Scientist: This site on bacterial glycerol-3-phosphate cytidylyltransferase mixes greasy side chains with charges and exposed backbone. How does a 93-residue minibinder cover the nonpolar parts without leaving polar groups unpartnered?

The target is: MKIGYTTGVYDLFHIGHLNLLKNAKGLCDKLIVGVTVDELVSYKNKKAVIPFNERLEIVRSIKYVDAAIPQECIDKFEQWKKLRFDILFVGDDWYNSPSWAEMEKKFAEVNVKIIYFPYTKGTSSTILNNTLKKLREE

The starting binder is: NEEIERLRAQLLAEMREYIRDGYDDITDEEFREFQRLFYVGRQLLNAIETDGEYEGDGEYYDPTLSLEENYERVKRRFDRLYEQIAERIRRER

Predicted structure:
Amino acid sequence: MKIGYTTGVYDLFHIGHLNLLKNAKGLCDKLIVGVTVDELVSYKNKKAVIPFNERLEIVRSIKYVDAAIPQECIDKFEQWKKLRFDILFVGDDWYNSPSWAEMEKKFAEVNVKIIYFPYTKGTSSTILNNTLKKLREE
Amino acid sequence: NEEIERLRAQLLAEMREYIRDGYDDITDEEFREFQRLFYVGRQLLNAIETDGEYEGDGEYYDPTLSLEENYERVKRRFDRLYEQIAERIRRER
Repeated sequence: MKIGYTTGVYDLFHIGHLNLLKNAKGLCDKLIVGVTVDELVSYKNKKAVIPFNERLEIVRSIKYVDAAIPQECIDKFEQWKKLRFDILFVGDDWYNSPSWAEMEKKFAEVNVKIIYFPYTKGTSSTILNNTLKKLREE
Repeated sequence: NEEIERLRAQLLAEMREYIRDGYDDITDEEFREFQRLFYVGRQLLNAIETDGEYEGDGEYYDPTLSLEENYERVKRRFDRLYEQIAERIRRER
């Protein structure tokens, strides 16, 4: 049995989010999803439109998600110590990032595979937010 | 595009078989290359679907070739690597 883990804000949940979770579940037996708490979103100089508790409930309801939990810190290795997942799924923001190379080394030492997913074309939170801003200015 | 979705599903299914069959036996170096080919392949399919520019990692990408030709090269490398790893594992069992 292989346990997968991925994290995200999952604000304004859309087909891009669903496809990522579907693809991740296709590569593991159980998928745990960390949903970013509002405090951690602010650390990234962003704000979620939908509050954390609602984002968590939505993600928890998705059929590809076996468990949804709060993501309260950025450090994926600290999360691994608690969750002992086998596969870490990350978005393409981190692909070939020098800061992520150290995380790759740490996870290799404990036999955790990291799999990168490029974003699929389509609706995104950025597109939706820009659309909403445009509609409100009219 | 139905053809692009078919190719995406095929690549995902092959990655799943690889994880199912080789997870405990694959070396870190083998997995890193396999993951890079998987990622680049999916990025190329995204670019083909949008009739857009490839915005991913430059390794395994030749800008003198079409997006479709680049995908074919990457897919051949992906398939060859899978077979090489499978053969190594069979020999070692």

Colleague: Every structure and outcome here is computed, and none is confirmed by experiment. Each round is compared with the template, the best design so far, and its mutations carry forward only if it improves on that template. Residues belong to the binder unless I assign them to the target.

Scientist: What's the predicted binding outcome of p.Met15Ile + p.Tyr23Phe?

Colleague: A large reduction. In helix 1, Met15 rests against target Leu27 and Ile115, while Tyr23 hydrogen-bonds to the backbone of target Asp86 and Asn111. Isoleucine shortens the reach and phenylalanine lacks the hydroxyl, but the variant cannot be placed reliably, so either could be responsible.

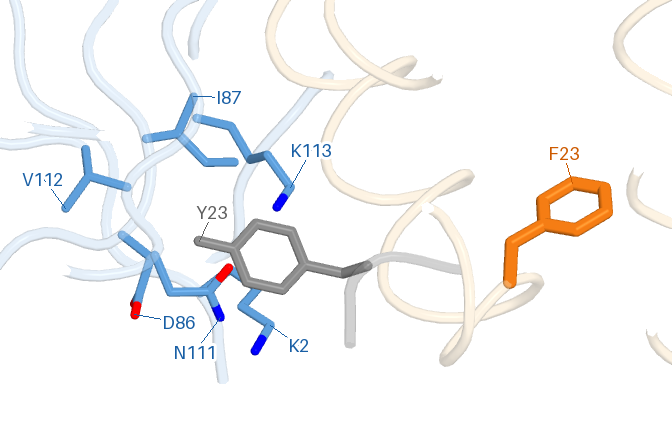
p.Tyr23Phe is overlaid on the template's pose near target Lys2, Asp86 and Asn111, with the old side chain gray, the new orange and target residues blue. These views use one predicted model apiece and draw its polar contacts as dashes; some don't hold up in repeat predictions, and the text doesn't count them.

Scientist: Quick sanity check on p.Asp28Val + p.Asn46Val: gain, loss, or wash?

Colleague: A large predicted loss, with no dependable placement. In helix 2, Asp28 only grazes target Ala108, but Asn46 hydrogen-bonds to the backbone of target Tyr119. Valine's side chain cannot make that bond, and its branching may also unsettle the helix.

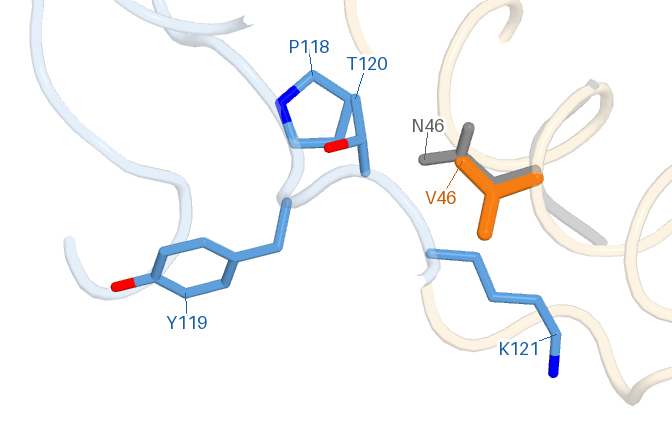
p.Asn46Val is overlaid on the template's pose near target Pro118 and Tyr119.

Scientist: Is p.Phe38Ile + p.Arg42Phe harmful or helpful?

Colleague: Harmful, by prediction. Phe38 in helix 2 covers target Ile115 and Phe117, whereas Ile38 keeps no steady contact, probably for lack of reach. Phe42 meets target Pro118 as arginine does. Farther away, Arg16 loses its salt bridge to target Asp29.

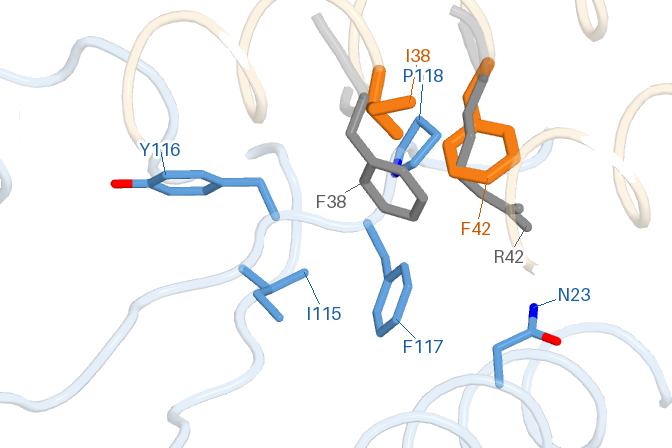
p.Phe38Ile + p.Arg42Phe is shown with target Ile115, Phe117 and Pro118.

Scientist: What's the expected outcome of p.Gln35Val + p.Gln43Leu?

Colleague: A steep reduction. Along helix 2, Gln35 lies against target Ile115 and hydrogen-bonds to the backbone of target Tyr116, while Gln43 touches target Pro118. Nonpolar replacements may leave that backbone unpartnered, although the new arrangement is uncertain.

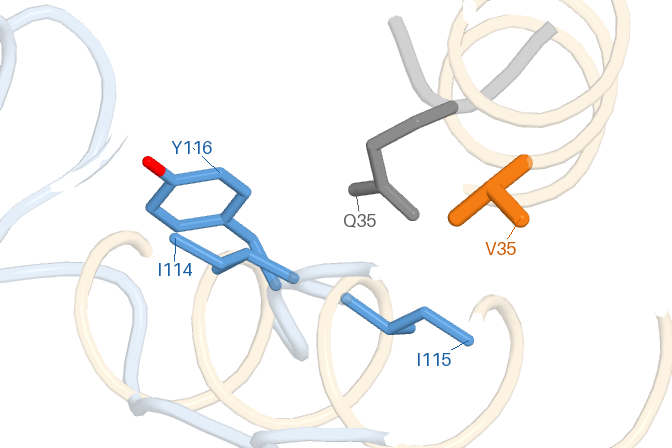
p.Gln35Val is overlaid on the template's pose beside target Ile115 and Tyr116.

Scientist: And p.Tyr39Glu + p.Arg42His: gain, loss, or wash?

Colleague: A computed loss. Tyr39 in helix 2 spans target Asp92, Tyr95 and Tyr116 through Pro118. The variant sits differently, with Glu39 hydrogen-bonding to target Tyr95 and His42 leaving target Pro118 for that same tyrosine. Losing the broad ring plausibly encourages the shift.

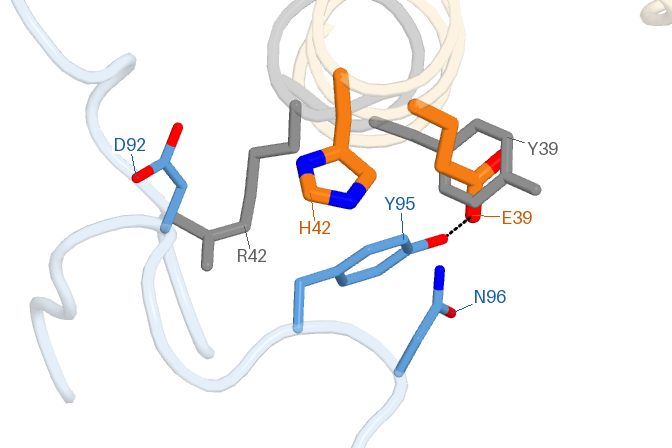
p.Tyr39Glu + p.Arg42His appears near target Asp92 and Tyr95, with the old binder overlaid on the new pose.

Scientist: Does p.Leu12Arg + p.Arg36His harm or help?

Colleague: It is predicted to harm greatly. Arg12 in helix 1 keeps leucine's contacts with target Asn23 and Leu27 and adds a hydrogen bond to the former. His36 in helix 2 hydrogen-bonds to target Tyr95, which Arg36 only brushes. Tyr39 loses target Phe117, but the contacts hardly explain so large a drop.

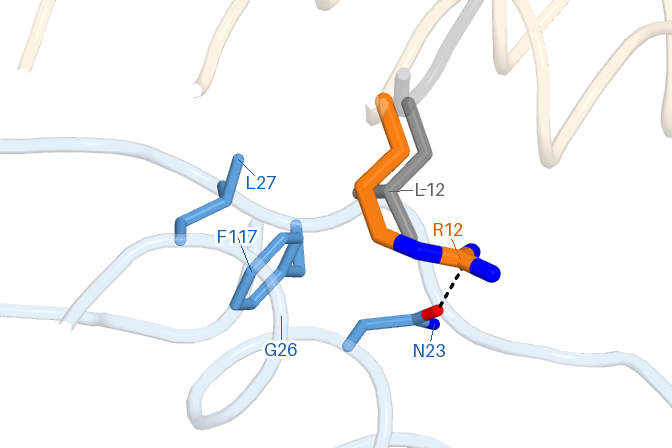
p.Leu12Arg is shown with target Asn23 and Leu27.

Scientist: What does p.Leu12Asn + p.Arg36Phe do to modelled binding?

Colleague: It reduces it sharply, leaving no trustworthy pose. Asparagine offers target Leu27 less nonpolar surface than leucine does, and phenylalanine removes a charge at the rim near target Tyr95. Both Leu12 replacements come with an Arg36 mutation, so the blame cannot be divided.

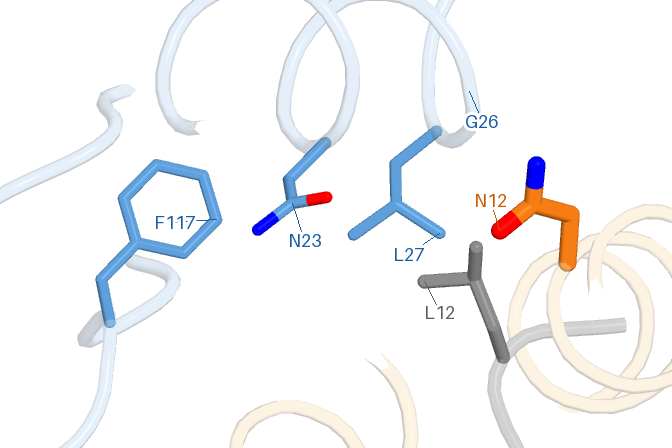
p.Leu12Asn is shown with target Asn23 and Leu27.

Scientist: Quick check on p.Gln35Met + p.Arg36Tyr: gain, loss, or wash?

Colleague: A heavy predicted loss. Methionine approximates glutamine's size but lacks the amide that bonds to the backbone of target Tyr116. That may matter, as may a ring replacing Arg36 near target Tyr95 and Asn96, but the new contacts are unresolved.

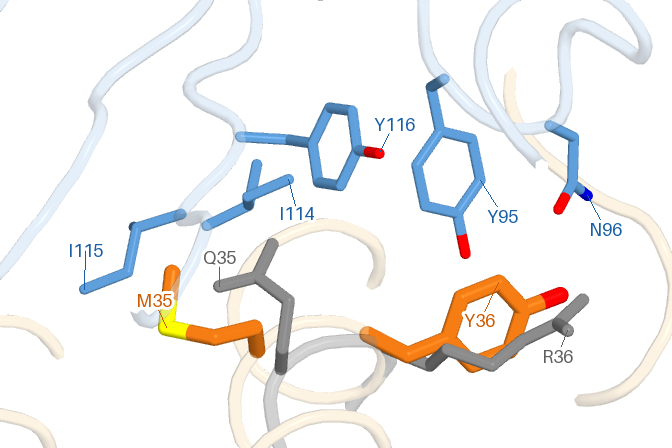
p.Gln35Met + p.Arg36Tyr is overlaid on the template's pose near target Tyr95, Asn96 and Tyr116.

Scientist: Is p.Glu14Leu + p.Gln35Asn harmful or helpful?

Colleague: Very harmful, as modelled, with no settled placement. Glu14 in helix 1 has no lasting target contact, so leucine might act through the binder's own fold. Asparagine keeps Gln35's amide but may fall short of target Tyr116.

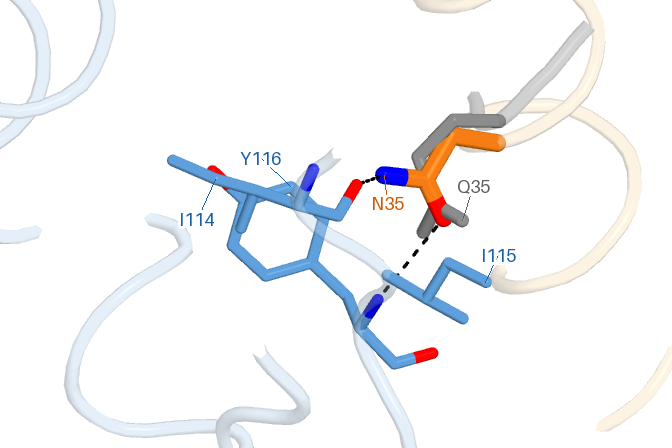
p.Gln35Asn is shown with target Ile114, Ile115 and Tyr116.

Scientist: What's the computed outcome of p.Arg36Phe + p.Asp57Glu?

Colleague: A large reduction. Loop residue Asp57 hydrogen-bonds to target Tyr95 and Asn96, which Arg36 skims. A longer acid or a neighbouring phenyl ring could disturb this polar corner, though no reliable pose shows how.

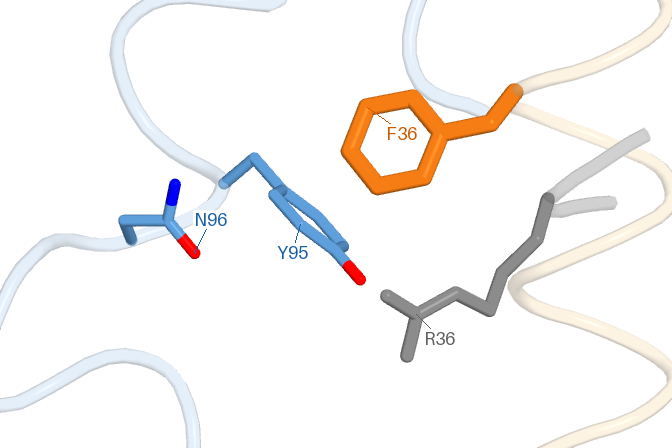
p.Arg36Phe is shown with target Tyr95 and Asn96.

Scientist: Gain, loss, or wash for p.Arg16His + p.Tyr39Trp?

Colleague: A major predicted loss. In helix 1, His16 still touches target Leu27 but lacks arginine's salt bridge to target Asp29 and backbone bond to target Gly26. Trp39 keeps tyrosine's partners except target Tyr95. Leu12 and Met15 also part from target Leu27, and new contacts, including Asp28's salt bridge to target Lys113, apparently cannot compensate.

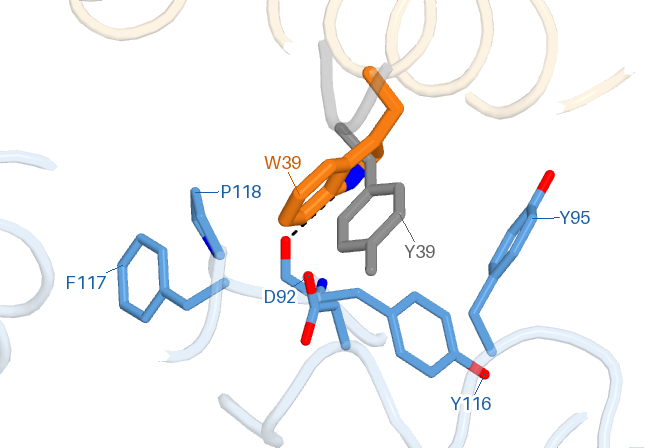
p.Tyr39Trp is shown with target Asp92, Tyr95 and Tyr116.

Scientist: Is p.Phe31Trp + p.Glu55Leu harmful or helpful?

Colleague: Helpful, by prediction, so both enter the template. Trp31 in helix 2 preserves phenylalanine's packing against target Lys113 and Ile115 and adds a hydrogen bond to the backbone of target Ile114. Loop position 55 has no steady contact before or after. The indole's combination of ring and donor is the likelier cause, though it is not isolated.

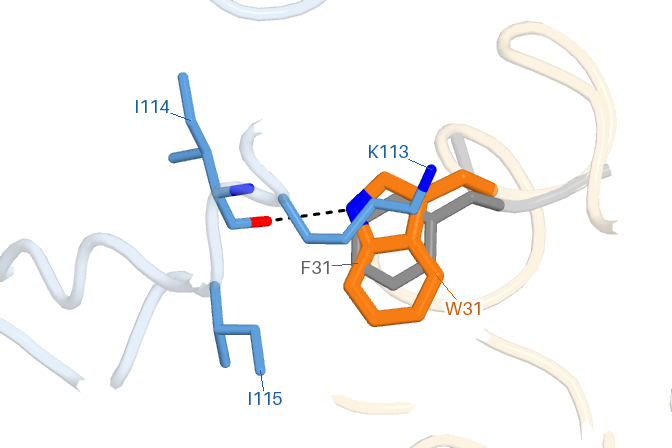
p.Phe31Trp is shown with target Lys113, Ile114 and Ile115.

Scientist: What's the predicted binding outcome of p.Asp24Leu + p.Asp57His?

Colleague: A large reduction, with the placement in doubt. Asp24 in helix 1 forms a salt bridge with target Lys2, which leucine cannot do. Asp57 only grazes target Tyr95 and Asn96 in this template, making the lost charge pair a reasonable but unproven suspect.

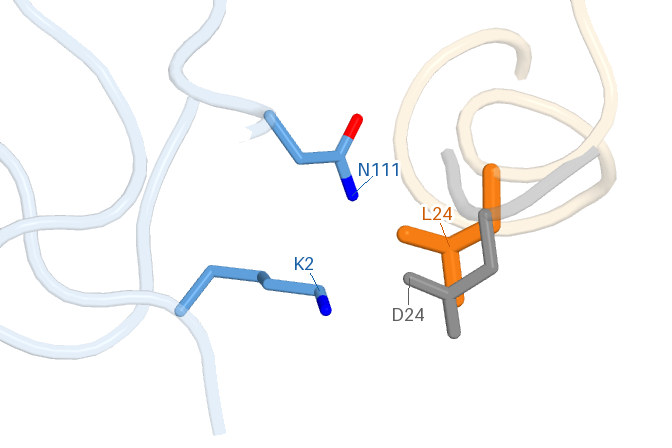
p.Asp24Leu is overlaid on the template's pose near target Lys2 and Asn111.

Scientist: Sanity check on p.Arg16Glu + p.Asn46Asp: gain, loss, or wash?

Colleague: A severe computed loss, without a credible pose. Reversing Arg16's charge probably turns attraction to target Asp29 into repulsion. Asn46 now only skirts target Pro118 and Tyr119, but adding a charge there could also contribute.

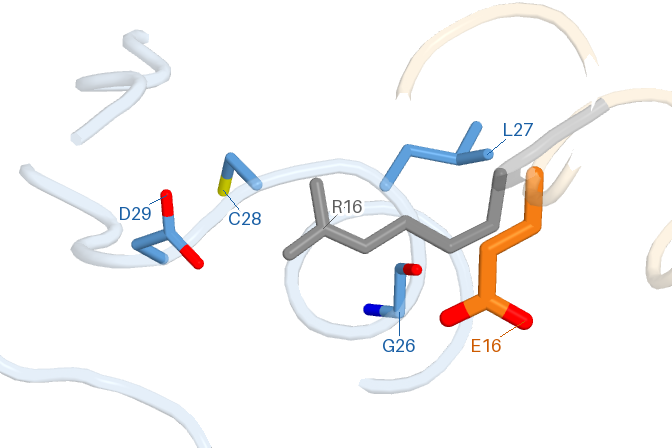
p.Arg16Glu is shown with target Leu27, Cys28 and Asp29.

Scientist: Does p.Gln35Asn + p.Arg42Lys harm or help?

Colleague: It harms, as modelled. Asn35 exchanges glutamine's packing against target Tyr116 for a backbone hydrogen bond to target Ile114. Lys42 keeps target Pro118 but loses target Phe117, perhaps because it lacks arginine's flat guanidinium group.

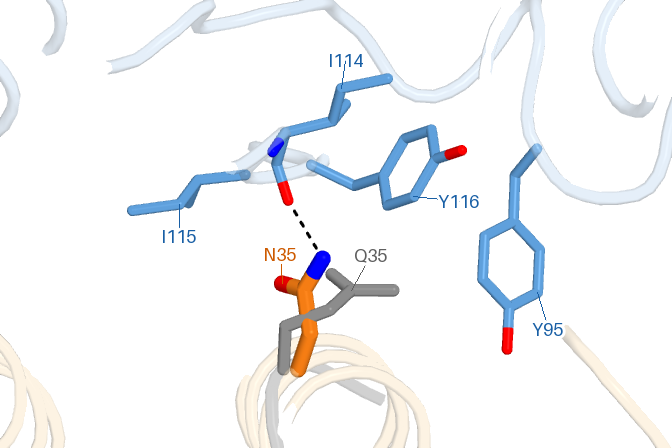
p.Gln35Asn is shown with target Ile114, Ile115 and Tyr116.

Scientist: What's the expected outcome of p.Tyr23Phe + p.Gln35Asn?

Colleague: An improvement, and both join the template. Phe23 gives up tyrosine's backbone bonds, keeps target Lys2, Asp86 and Lys113, and gains nonpolar target Ile87. Asn35 again leaves target Tyr116 for the backbone of target Ile114, while Trp31 loses its bond there. Arg42 now bonds to the backbone of target Tyr116 and Phe38 reaches target Leu27, though Phe38 and Tyr39 lose target Phe117. Both mutations also occur in losing pairs, so their value probably depends on the surrounding sequence.

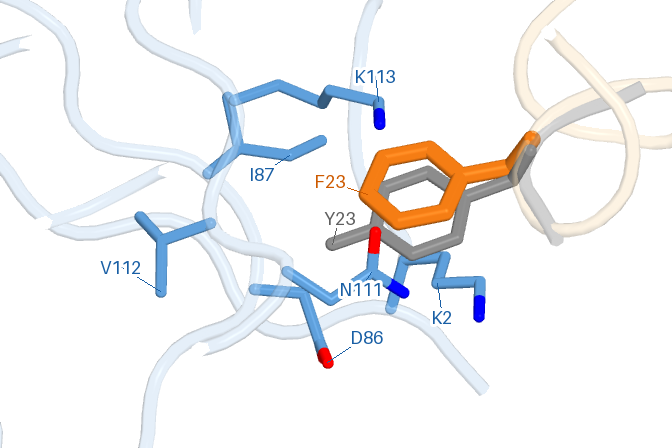
p.Tyr23Phe is shown with target Lys2, Asp86, Ile87 and Lys113.

Scientist: And p.Phe23His + p.Ile26Asn: gain, loss, or wash?

Colleague: A predicted loss. His23 hydrogen-bonds to the backbone of target Asp86 but abandons target Ile87. Loop residue Asn26 hydrogen-bonds to target Lys113, which isoleucine scarcely meets. These bonds may not repay the lost packing and the cost of stripping water from polar groups.

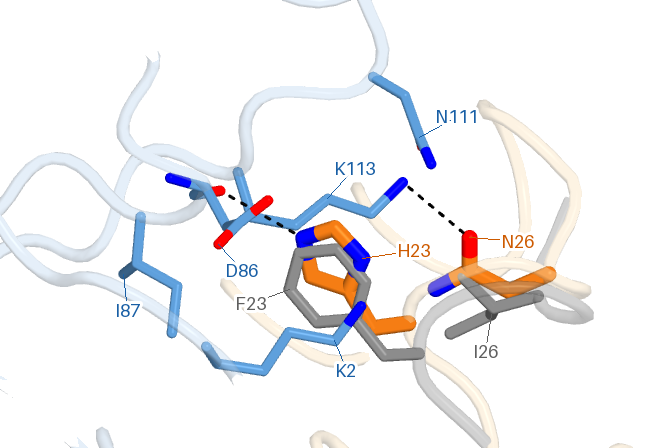
p.Phe23His + p.Ile26Asn is shown with target Asp86, Ile87 and Lys113.

Scientist: Is p.Ile19Ala + p.Tyr39Glu harmful or helpful?

Colleague: Very harmful, by prediction, and the pose is uncertain. Ile19 in helix 1 fits against target Lys2, Leu27 and Ile87, where alanine probably leaves a gap. Tyr39 now hydrogen-bonds to target Asp92, so glutamate both removes the ring and risks repelling that acid.

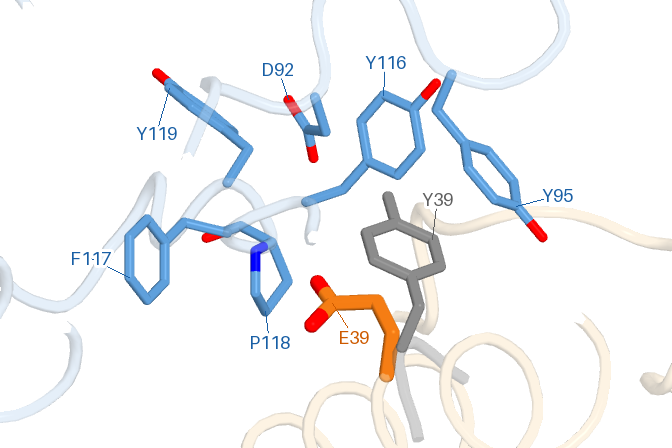
p.Tyr39Glu is overlaid on the template's pose near target Asp92, Tyr95 and Tyr116.

Scientist: Which design comes out best overall?

Colleague: The one carrying p.Tyr23Phe + p.Phe31Trp + p.Gln35Asn + p.Glu55Leu. It is predicted to be far better than the start, with a confidently modelled interface.

Its sequence is: NEEIERLRAQLLAEMREYIRDGFDDITDEEWREFNRLFYVGRQLLNAIETDGEYLGDGEYYDPTLSLEENYERVKRRFDRLYEQIAERIRRER

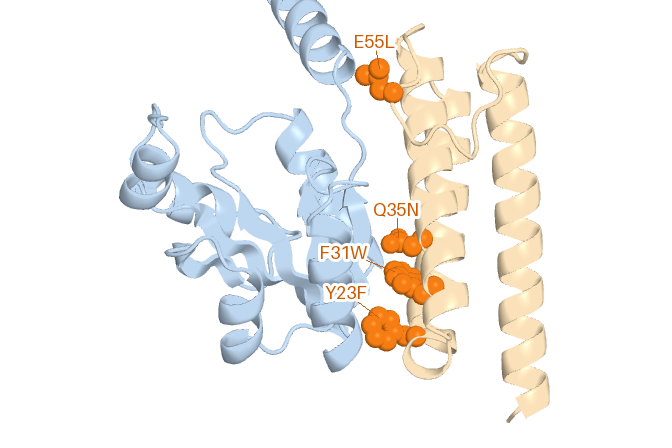
The final complex shows the target in pale blue and the binder in pale orange, with side chains that differ from the start as orange spheres.

Scientist: So what does this target want from a binder?

Colleague: The predictions favor a nonpolar core of Leu12, Met15, Ile19 and Phe38 around target Leu27. They favor rings at Phe23 against target Ile87, Trp31 against target Lys113 and Ile115, and Tyr39 among target Asp92, Tyr95 and Tyr116. Around these, Arg16 and Asp24 complement target Asp29 and Lys2, Asn35 and Arg42 partner the target's backbone, and Asp57 bonds to target Tyr95.

They disfavor shrinking the core or making it polar, breaking the salt bridges, removing the amide at 35, or putting an acid at 39. Every variant replacing Arg36 also fares far worse, despite its marginal contact. Because mutations come in pairs, these preferences are inferences, and an added hydrogen bond alone is no assurance of better predicted binding.